Student: The target is a hydrolase from Rhodomicrobium: MPSNEASEPLAIPAALSAVRYVARSIPGCAGSIALHGANCQRFAYAVIRHYGCEIADFRSSELWADEVFTQHVNEIEPLDLLFFNRESETYGAHVGVYMGAGLVAHLAKHVGTPTLWTLADFAARPEYANLIGAKRPIRRAAQPSKTVGSV

The starting nanobody, numbered sequentially along its chain, is: EVQLQASGGGFVQPGGSLRLSCAASGATFSSNIMGWFRQAPGKEREFVSAIILNRNSFHYYADSVKGRFTISRDNSKNTVYLQMNSLRAEDTATYYCAWLTGGSGIGRVAYWGQGTQVTVSS

This is the structural model for those sequences.
């Protein structure tokens, strides 16, 4: 019987697993993040792009306001972008990617490399204690490499 | 120390509905996440759903129950509900309420409730 174990979390892409945290490597900077590192947002966008999502190089407050590439949601699903902060401020929020099964992929300064944390792990740290929002990518890259199947 | 009281299990035919409740009581609640897990005979305990009990009340589901189960909370109490609709034979399991906690590294269930049996059968 084919397994219907779609509850397995998505993996951090192997190509992104060694990216270093570099604060000034923000969305829109030139060069590969594999070579130059990334901040939390640039890493998060690389993850969802790997999985076929289209996103502009937003900073956190621009992402919050965006309604073209993303939408606000309360039911969290894989590839949603999650915002964490101490309070409710969207400026400077830490951004991670929900990967399923309660796990969030993220790149944080104090960790230094990509990791998966549970949502409870964020809640236990004052700087991340408030999950202030979830933004769902609503655009996919044209012509994904998967089969053009007729059903 | 947190105590979790789960209730609402029972027997139901395929396509039927049940609502589970979990009331939390105890000293200090340091985590804001409660969830449901289930264990069928001979299988490992698996995640079903969780709700983050902050002001915005974010929630998430295992793929196998999405669209059929709804997690919710009582705003005035530390009570969480799992509305289970369109039940199938494969939903038969002991359902456990859980209080999740974080820490450095891997998160974990801090407290388990006693299970409540759900049986879906003709």
């Amino acid at each position: 019987m084919p397994s219907n174990e779609a509850s397995e979390p998505l993996a951090i892409p192997a190509a992104l697993s060694a990216v270093r945290y570099v604060a000034r490597s923000i969305p829109g900077c030139a060069g590969s993040i594999a070579l130059h590192g990334a901040n939390c947002q640039r890493f998060a966008y690389a993850v969802i792009r790997h999985y076929g999502c289209e996103i502009a190089d937003f900073r956190s407050s621009e992402l919050w306001a965006d309604e073209v590439f993303t939408q606000h949601v309360n039911e969290i699903e894989p590839l949603d972008l999650l915002f964490f902060n101490r309070e409710s401020e969207t400026y400077g929020a830490h951004v991670g990617v929900y990967m399923g099964a309660g796990l969030v992929a993220h790149l944080a300064k104090h960790v230094g490399t990509p990791t998966l944390w549970t949502l409870a792990d964020f809640a236990a740290r004052p700087e991340y204690a408030n999950l202030i929002g979830a933004k769902r990518p609503i655009r996919r890259a044209a012509q994904p490499s998967k089969t053009v199947g007729s059903v | 120390e947190v105590q979790l009281q789960a209730s609402g299990g029972g027997f139901v035919q395929p396509g039927g509905s049940l609502r589970l409740s979990c009331a939390a009581s105890g000293a200090t609640f340091s985590s804001n996440i409660m969830g449901w897990f289930r264990q069928a005979p001979g299988k490992e305990r698996e995640f079903v759903s969780a709700i983050i009990l902050n002001r915005n009340s974010f929630h998430y589901y295992a793929d196998s129950v999405k669209g059929r189960f709804t997690i919710s909370r009582d705003n005035s109490k530390n009570t969480v509900y799992l509305q289970m609709n369109s039940l199938r034979a494969e939903d038969t399991a002991t359902y456990y309420c859980a209080w999740l906690t974080g820490g450095s590294g891997i998160g974990r269930v801090a407290y388990w409730g006693q299970g409540t049996q759900v049986t879906v059968s003709s």

Tutor: All the structures and outcomes here are computed predictions, judged at the binding interface, rather than measurements.

Student: What does Ser57→Asp + Ser104→Gly do to the binder?

Tutor: Neither serine has a steady target contact. The mutant ranks better and becomes the incumbent, the design on which further substitutions build. Asp57 grazes target Asn74, Gly104 grazes target Thr118 and Asp121, and binder His59 gains a hydrogen bond to the Asn74 backbone. The loops may settle more comfortably, though either substitution could be responsible.

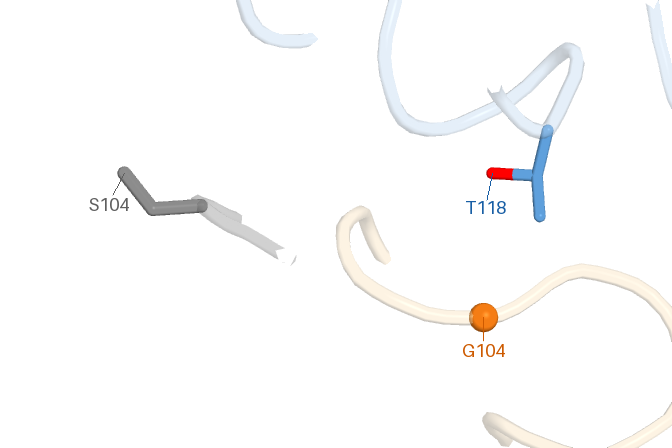
Ser104→Gly near target Thr118, with the old binder laid onto the new pose (old residue gray, new orange, target blue). In every panel, a dashed line is a polar contact in that particular model; the text goes by what most predictions agree on, which may be fewer bonds.

Student: What about Ile33→Val + Thr101→Glu + Gly107→Leu?

Tutor: Ile33 in CDR1 rests against target Leu119 and Ala120. In CDR3, Thr101 brushes that alanine and Gly107 has no steady partner. This is a predicted gain, and all three are kept. Val33 retains Ala120, Glu101 still brushes it, and Leu107 grazes target Thr118. Binder Gly104 and Gly105 gain backbone hydrogen bonds to target Asp121, suggesting a better-seated CDR3.

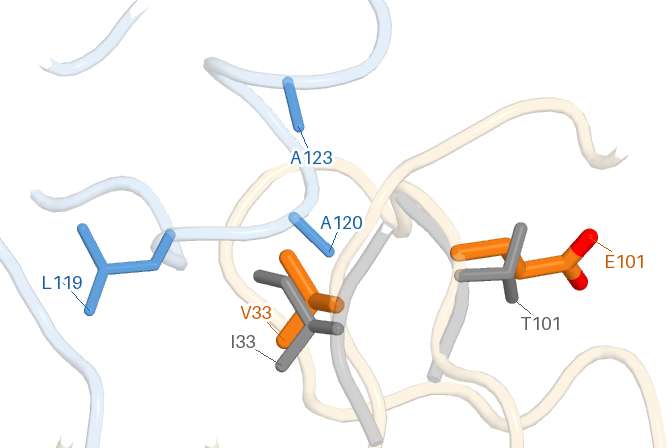
Ile33→Val + Thr101→Glu beside target Leu119, Ala120 and Ala123.

Student: And Gly105→Asp?

Tutor: Gly105 makes one of those bonds to target Asp121. The modelled interaction gets far weaker, so the incumbent stays. Asp105 holds no steady contact. A side chain probably disturbs the backbone's approach, and its negative charge may also repel Asp121.

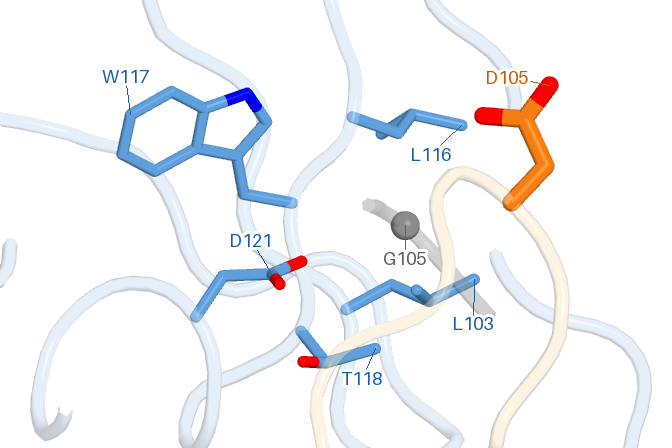
Gly105→Asp with target Leu103, Leu116, Trp117, Thr118 and Asp121.

Student: How does Asp57→Asn + Phe58→Tyr + Leu100→Gly fare?

Tutor: Phe58 in CDR2 nestles against target Asn74, Ile76 and the strand from Leu131 to Ala134. Asp57 lightly touches Asn74, and Leu100 skims target Ala120. The mutant ranks far worse and is dropped. It cannot be placed reliably on the target. Tyrosine's hydroxyl may suit that largely nonpolar patch poorly, but the other substitutions could also matter.

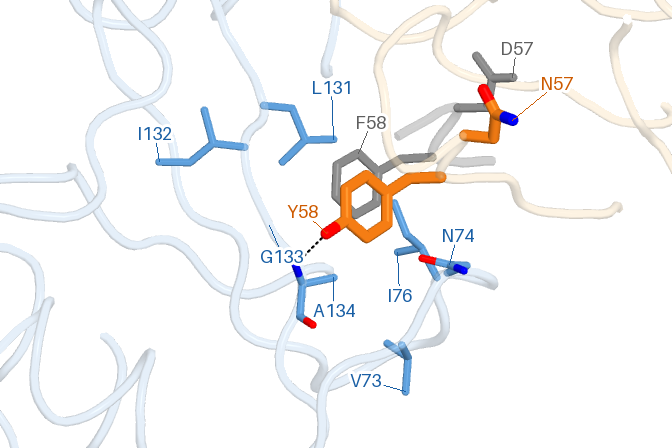
Phe58→Tyr + Asp57→Asn near target Asn74, Ile76 and Leu131 to Ala134.

Student: What happens with Val33→Ala + Phe58→Leu + Gly105→Ala?

Tutor: Val33 contacts target Ala120, Phe58 covers the nonpolar patch, and Gly105 bonds to target Asp121. The predicted loss is large, and the incumbent stands. No dependable binding arrangement emerges. Two shrunken hydrophobic side chains and a less flexible CDR3 are all plausible causes.

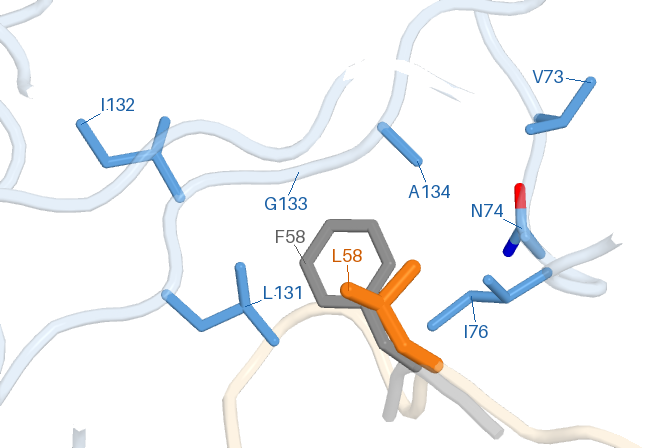
Phe58→Leu amid target Asn74, Ile76 and Leu131 to Ala134.

Student: And Phe58→His + Glu101→Leu?

Tutor: Phe58 occupies the same patch, while Glu101 only brushes target Ala120. This mutant is predicted to bind far worse and is set aside. His58 keeps part of the packing but loses target Ile132 and Ala134, and binder His59 loses a hydrogen bond to the target's Asn74 backbone. Leu101 still brushes Ala120, so the smaller, more polar ring seems the likelier cause.

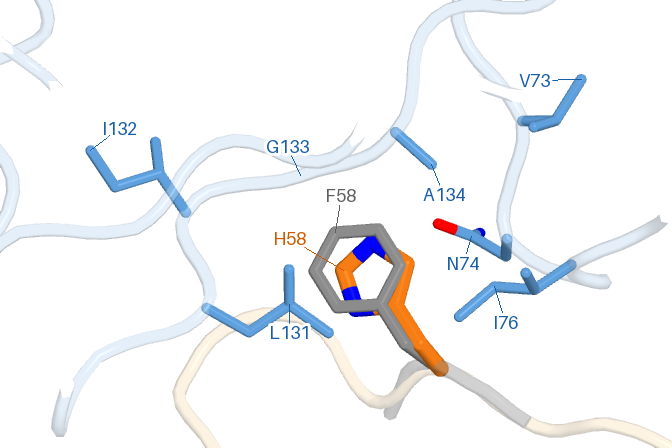
Phe58→His with target Asn74, Ile76 and Leu131 to Ala134.

Student: What does Ser31→Thr do?

Tutor: Ser31 in CDR1 just reaches target Ala123. The modelled interaction gets stronger, making this the incumbent. Thr31 sits against target Ala123 and Ala124, probably because its extra methyl group suits these small nonpolar side chains.

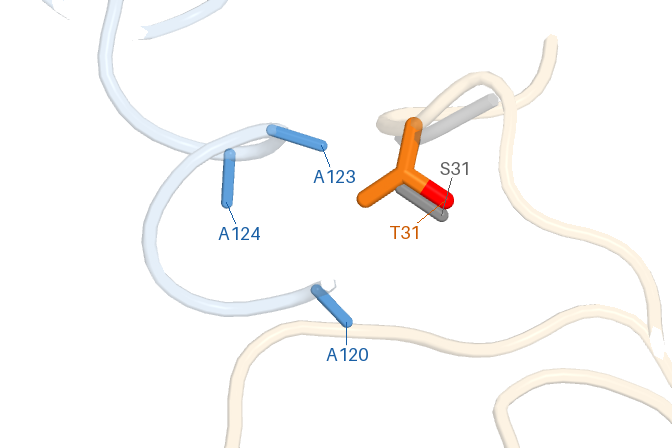
Ser31→Thr beside target Ala120, Ala123 and Ala124.

Student: How about Asn54→Thr + Phe58→Trp?

Tutor: Asn54 in CDR2 hydrogen-bonds to the backbone of target Leu131, a residue Phe58 also touches. The result is a large predicted loss, and neither is kept. The binder's placement becomes uncertain. Tryptophan may be too bulky here, although branching at position 54 could contribute.

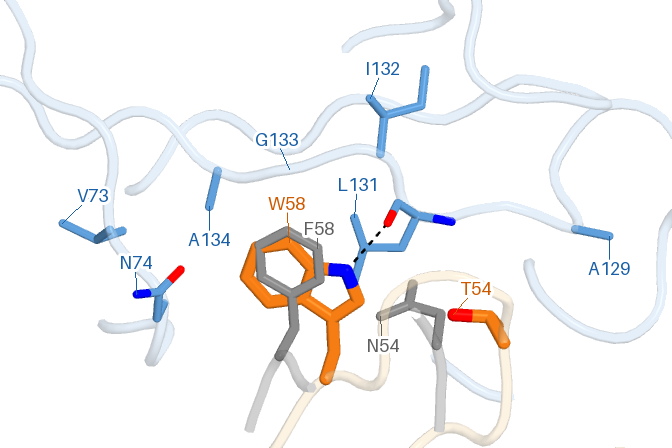
Phe58→Trp + Asn54→Thr near target Asn74, Ala129 and Leu131 to Ala134.

Student: And Arg55→Gly + Gly105→Ala?

Tutor: Arg55 skims target Ser88, and Gly105 bonds to target Asp121. The mutant ranks far worse, leaving the incumbent in place. Gly55 has no steady contact, and Ala105 trades the hydrogen bond for glancing contacts with target Leu103 and Thr118. Binder Thr31 and Asp63 lose target Ala124 and Ser7, respectively. This fits a need for glycine at 105, though removing the arginine may also hurt.

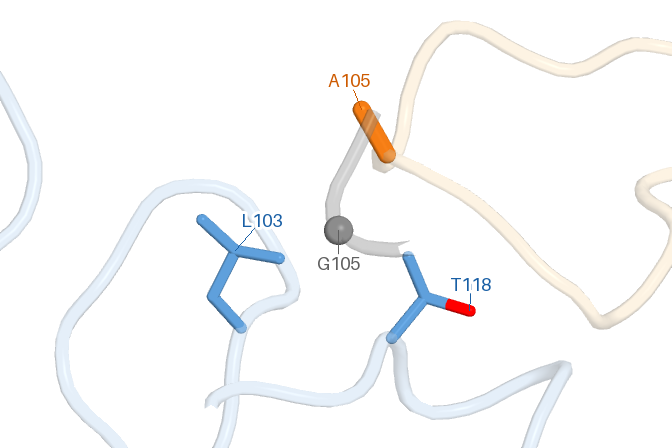
Gly105→Ala near target Leu103 and Thr118, with the old binder laid onto the new pose.

Student: What comes of Leu53→Trp + Asn54→Ser + Leu100→Gly?

Tutor: Leu53 has no steady partner, Asn54 bonds to target Leu131, and Leu100 grazes target Ala120. The combination is predicted to bind far worse and is discarded. The complex is too uncertain for contacts to explain why. Replacing either leucine so drastically might reshape its loop.

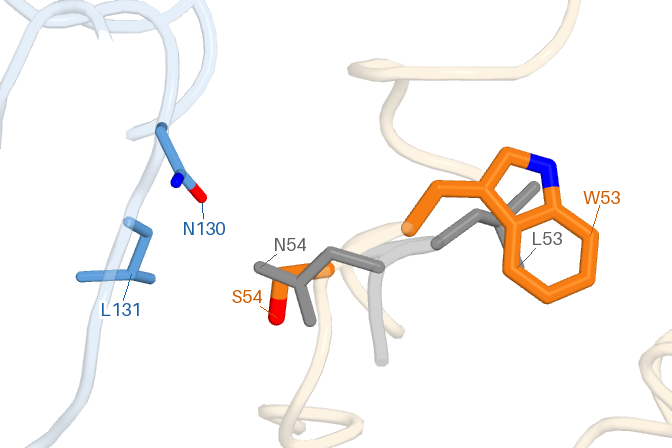
Asn54→Ser + Leu53→Trp beside target Asn130 and Leu131.

Student: What about Arg108→Lys?

Tutor: Arg108 in CDR3 makes no lasting target contact. The ranking is essentially unchanged, and the incumbent keeps arginine. Lysine makes no steady contact either and preserves the charge, which probably explains the indifference.

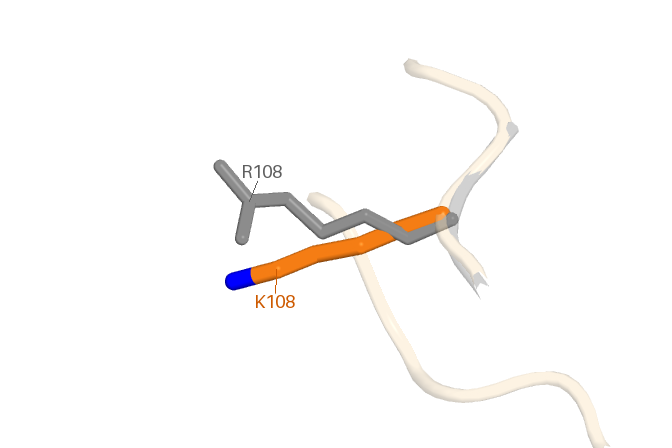
Arg108→Lys, with no target residue close enough to draw.

Student: And Met34→Ile + Asn54→Ser?

Tutor: Met34 in CDR1 has no steady target contact, while Asn54 bonds to the target's Leu131 backbone. The pair brings a predicted gain and is carried forward. Ser54 preserves that bond, and Ile34 stays off the interface. Binder Val33 gains target Leu119, binder Ile52 gains Leu131, and binder Thr31 moves from target Ala123 and Ala124 to Ala129. Binder Asn56 loses its backbone bond to target Asn74. Either substitution might drive this repacking, and serine looks less likely to have caused the earlier triple mutant's loss.

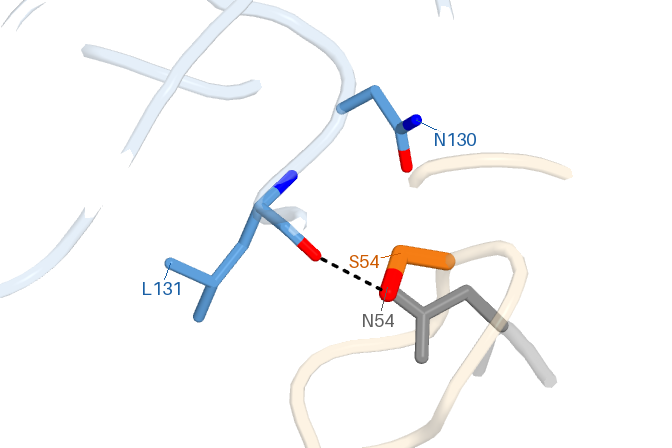
Asn54→Ser with target Asn130 and Leu131.

Student: How does Val33→Ala + Ile34→Met do?

Tutor: Val33 now lies against target Leu119 and Ala120, and Ile34 has no steady partner. The modelled interaction gets far weaker, so both are dropped. No trustworthy placement is found. Alanine may be too short to reach the target helix, and restoring methionine may undo the repacking.

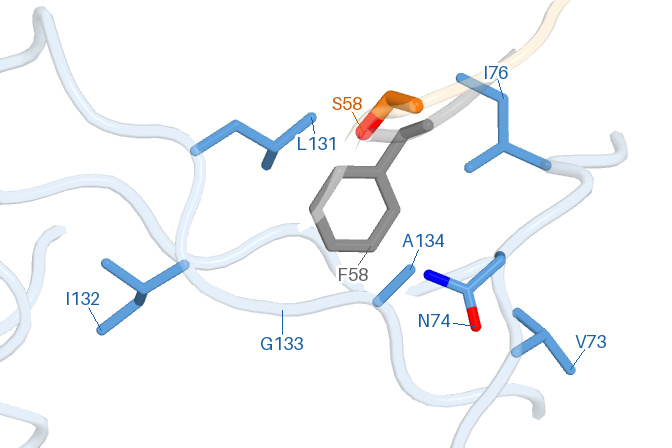
Val33→Ala + Ile34→Met.

Student: Before that mutant in the sequence comes Phe58→Ser + Gly103→Lys. How does it compare with the same incumbent?

Tutor: Phe58 covers the nonpolar patch, and Gly103's backbone bonds to target Asp121. It ranks far worse and is not kept. Its position on the target is unresolved, plausibly because serine removes the aromatic packing while lysine constrains the glycine run.

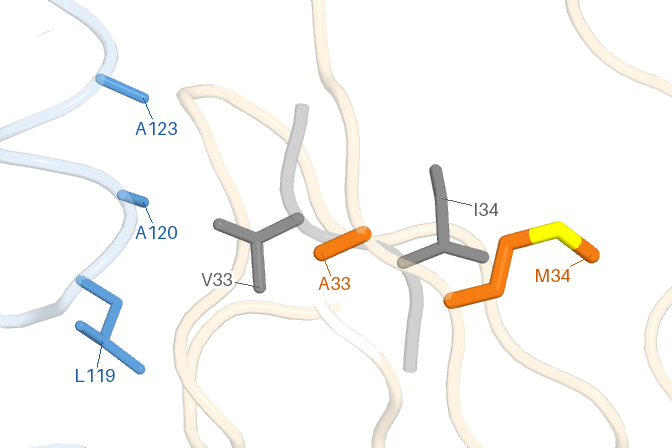
Val33→Ala + Ile34→Met near target Leu119, Ala120 and Ala123.

Student: What about Phe58→Asp + Leu107→Arg?

Tutor: Phe58 holds its usual contacts, and Leu107 skims target Thr118. The predicted loss is large, and the incumbent stays. There is no reliable complex to inspect. Burying a charge beside target Ile76 and Leu131 would probably be costly, while arginine's share is unknown.

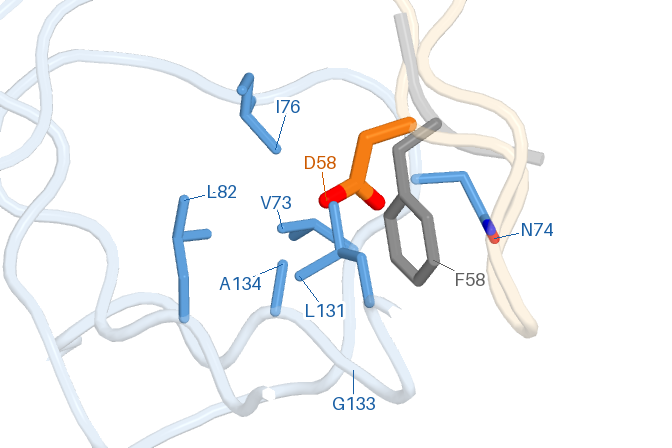
Phe58→Asp laid onto the earlier design's pose, near target Asn74, Ile76, Leu82 and Leu131.

Student: And Val33→Ile + Gly104→Thr?

Tutor: Val33 touches target Leu119 and Ala120, and Gly104 bonds to target Asp121. The mutant is predicted to bind far worse and is rejected. Ile33 keeps both contacts, but Thr104 merely grazes Asp121, and binder Tyr60 loses target Ile76. The lost hydrogen bond points toward threonine, although isoleucine could also shift the binder.

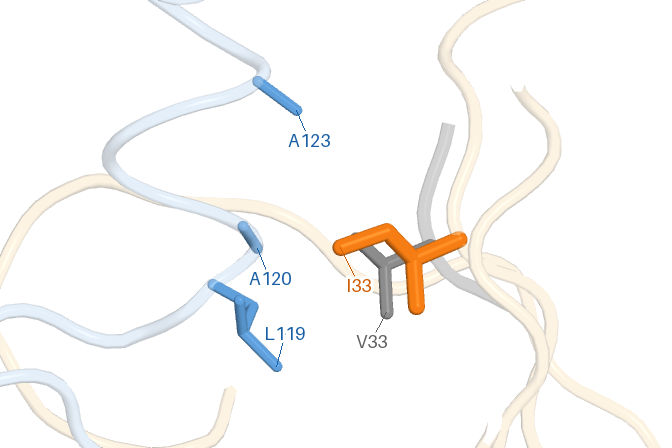
Val33→Ile beside target Leu119, Ala120 and Ala123.

Student: Which design is best overall?

Tutor: The incumbent, carrying Ser31→Thr + Ile33→Val + Met34→Ile + Asn54→Ser + Ser57→Asp + Thr101→Glu + Ser104→Gly + Gly107→Leu. It ranks far better than the start and has a confidently predicted interface: EVQLQASGGGFVQPGGSLRLSCAASGATFSTNVIGWFRQAPGKEREFVSAIILSRNDFHYYADSVKGRFTISRDNSKNTVYLQMNSLRAEDTATYYCAWLEGGGGILRVAYWGQGTQVTVSS

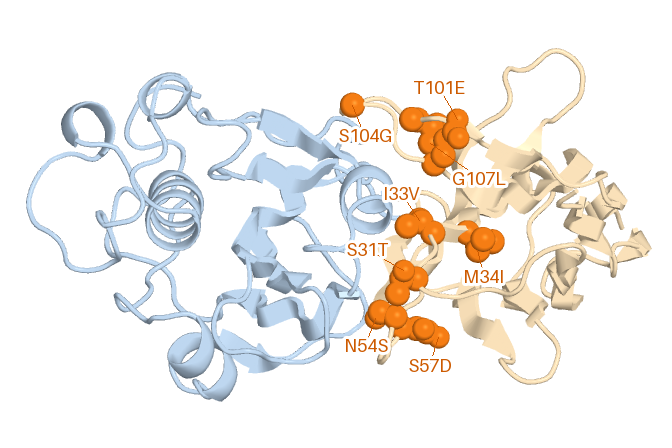
The whole final complex, with the target pale blue, the binder pale orange and side chains that differ from the start as orange spheres.

Student: What does this target want from a binder?

Tutor: The predictions favor phenylalanine at binder position 58, against target Ile76 and the Leu131 to Ala134 strand. Every mutant replacing it ranks far worse, though each carries other substitutions too. Beside it, binder His59 pairs its backbone with target Asn74 and Ile76, and framework Tyr60 lies against target Ile76, Tyr98, Gly102 and Leu119.

They also favor glycines at binder positions 103 to 105, whose backbones bond to target Asp121, with the clearest evidence at 105. Modest side chains complete the fit: threonine at 31 against target alanine, valine at 33 against the Leu119 and Ala120 helix, and serine at 54 bonding to the Leu131 backbone. Binder Arg55 and Lys66 form salt bridges with target Glu87 and Glu77, though no mutant isolates their value. The predictions argue against resizing the ring at 58 or making it polar, shrinking 33 to alanine, and adding side chains to the glycine run.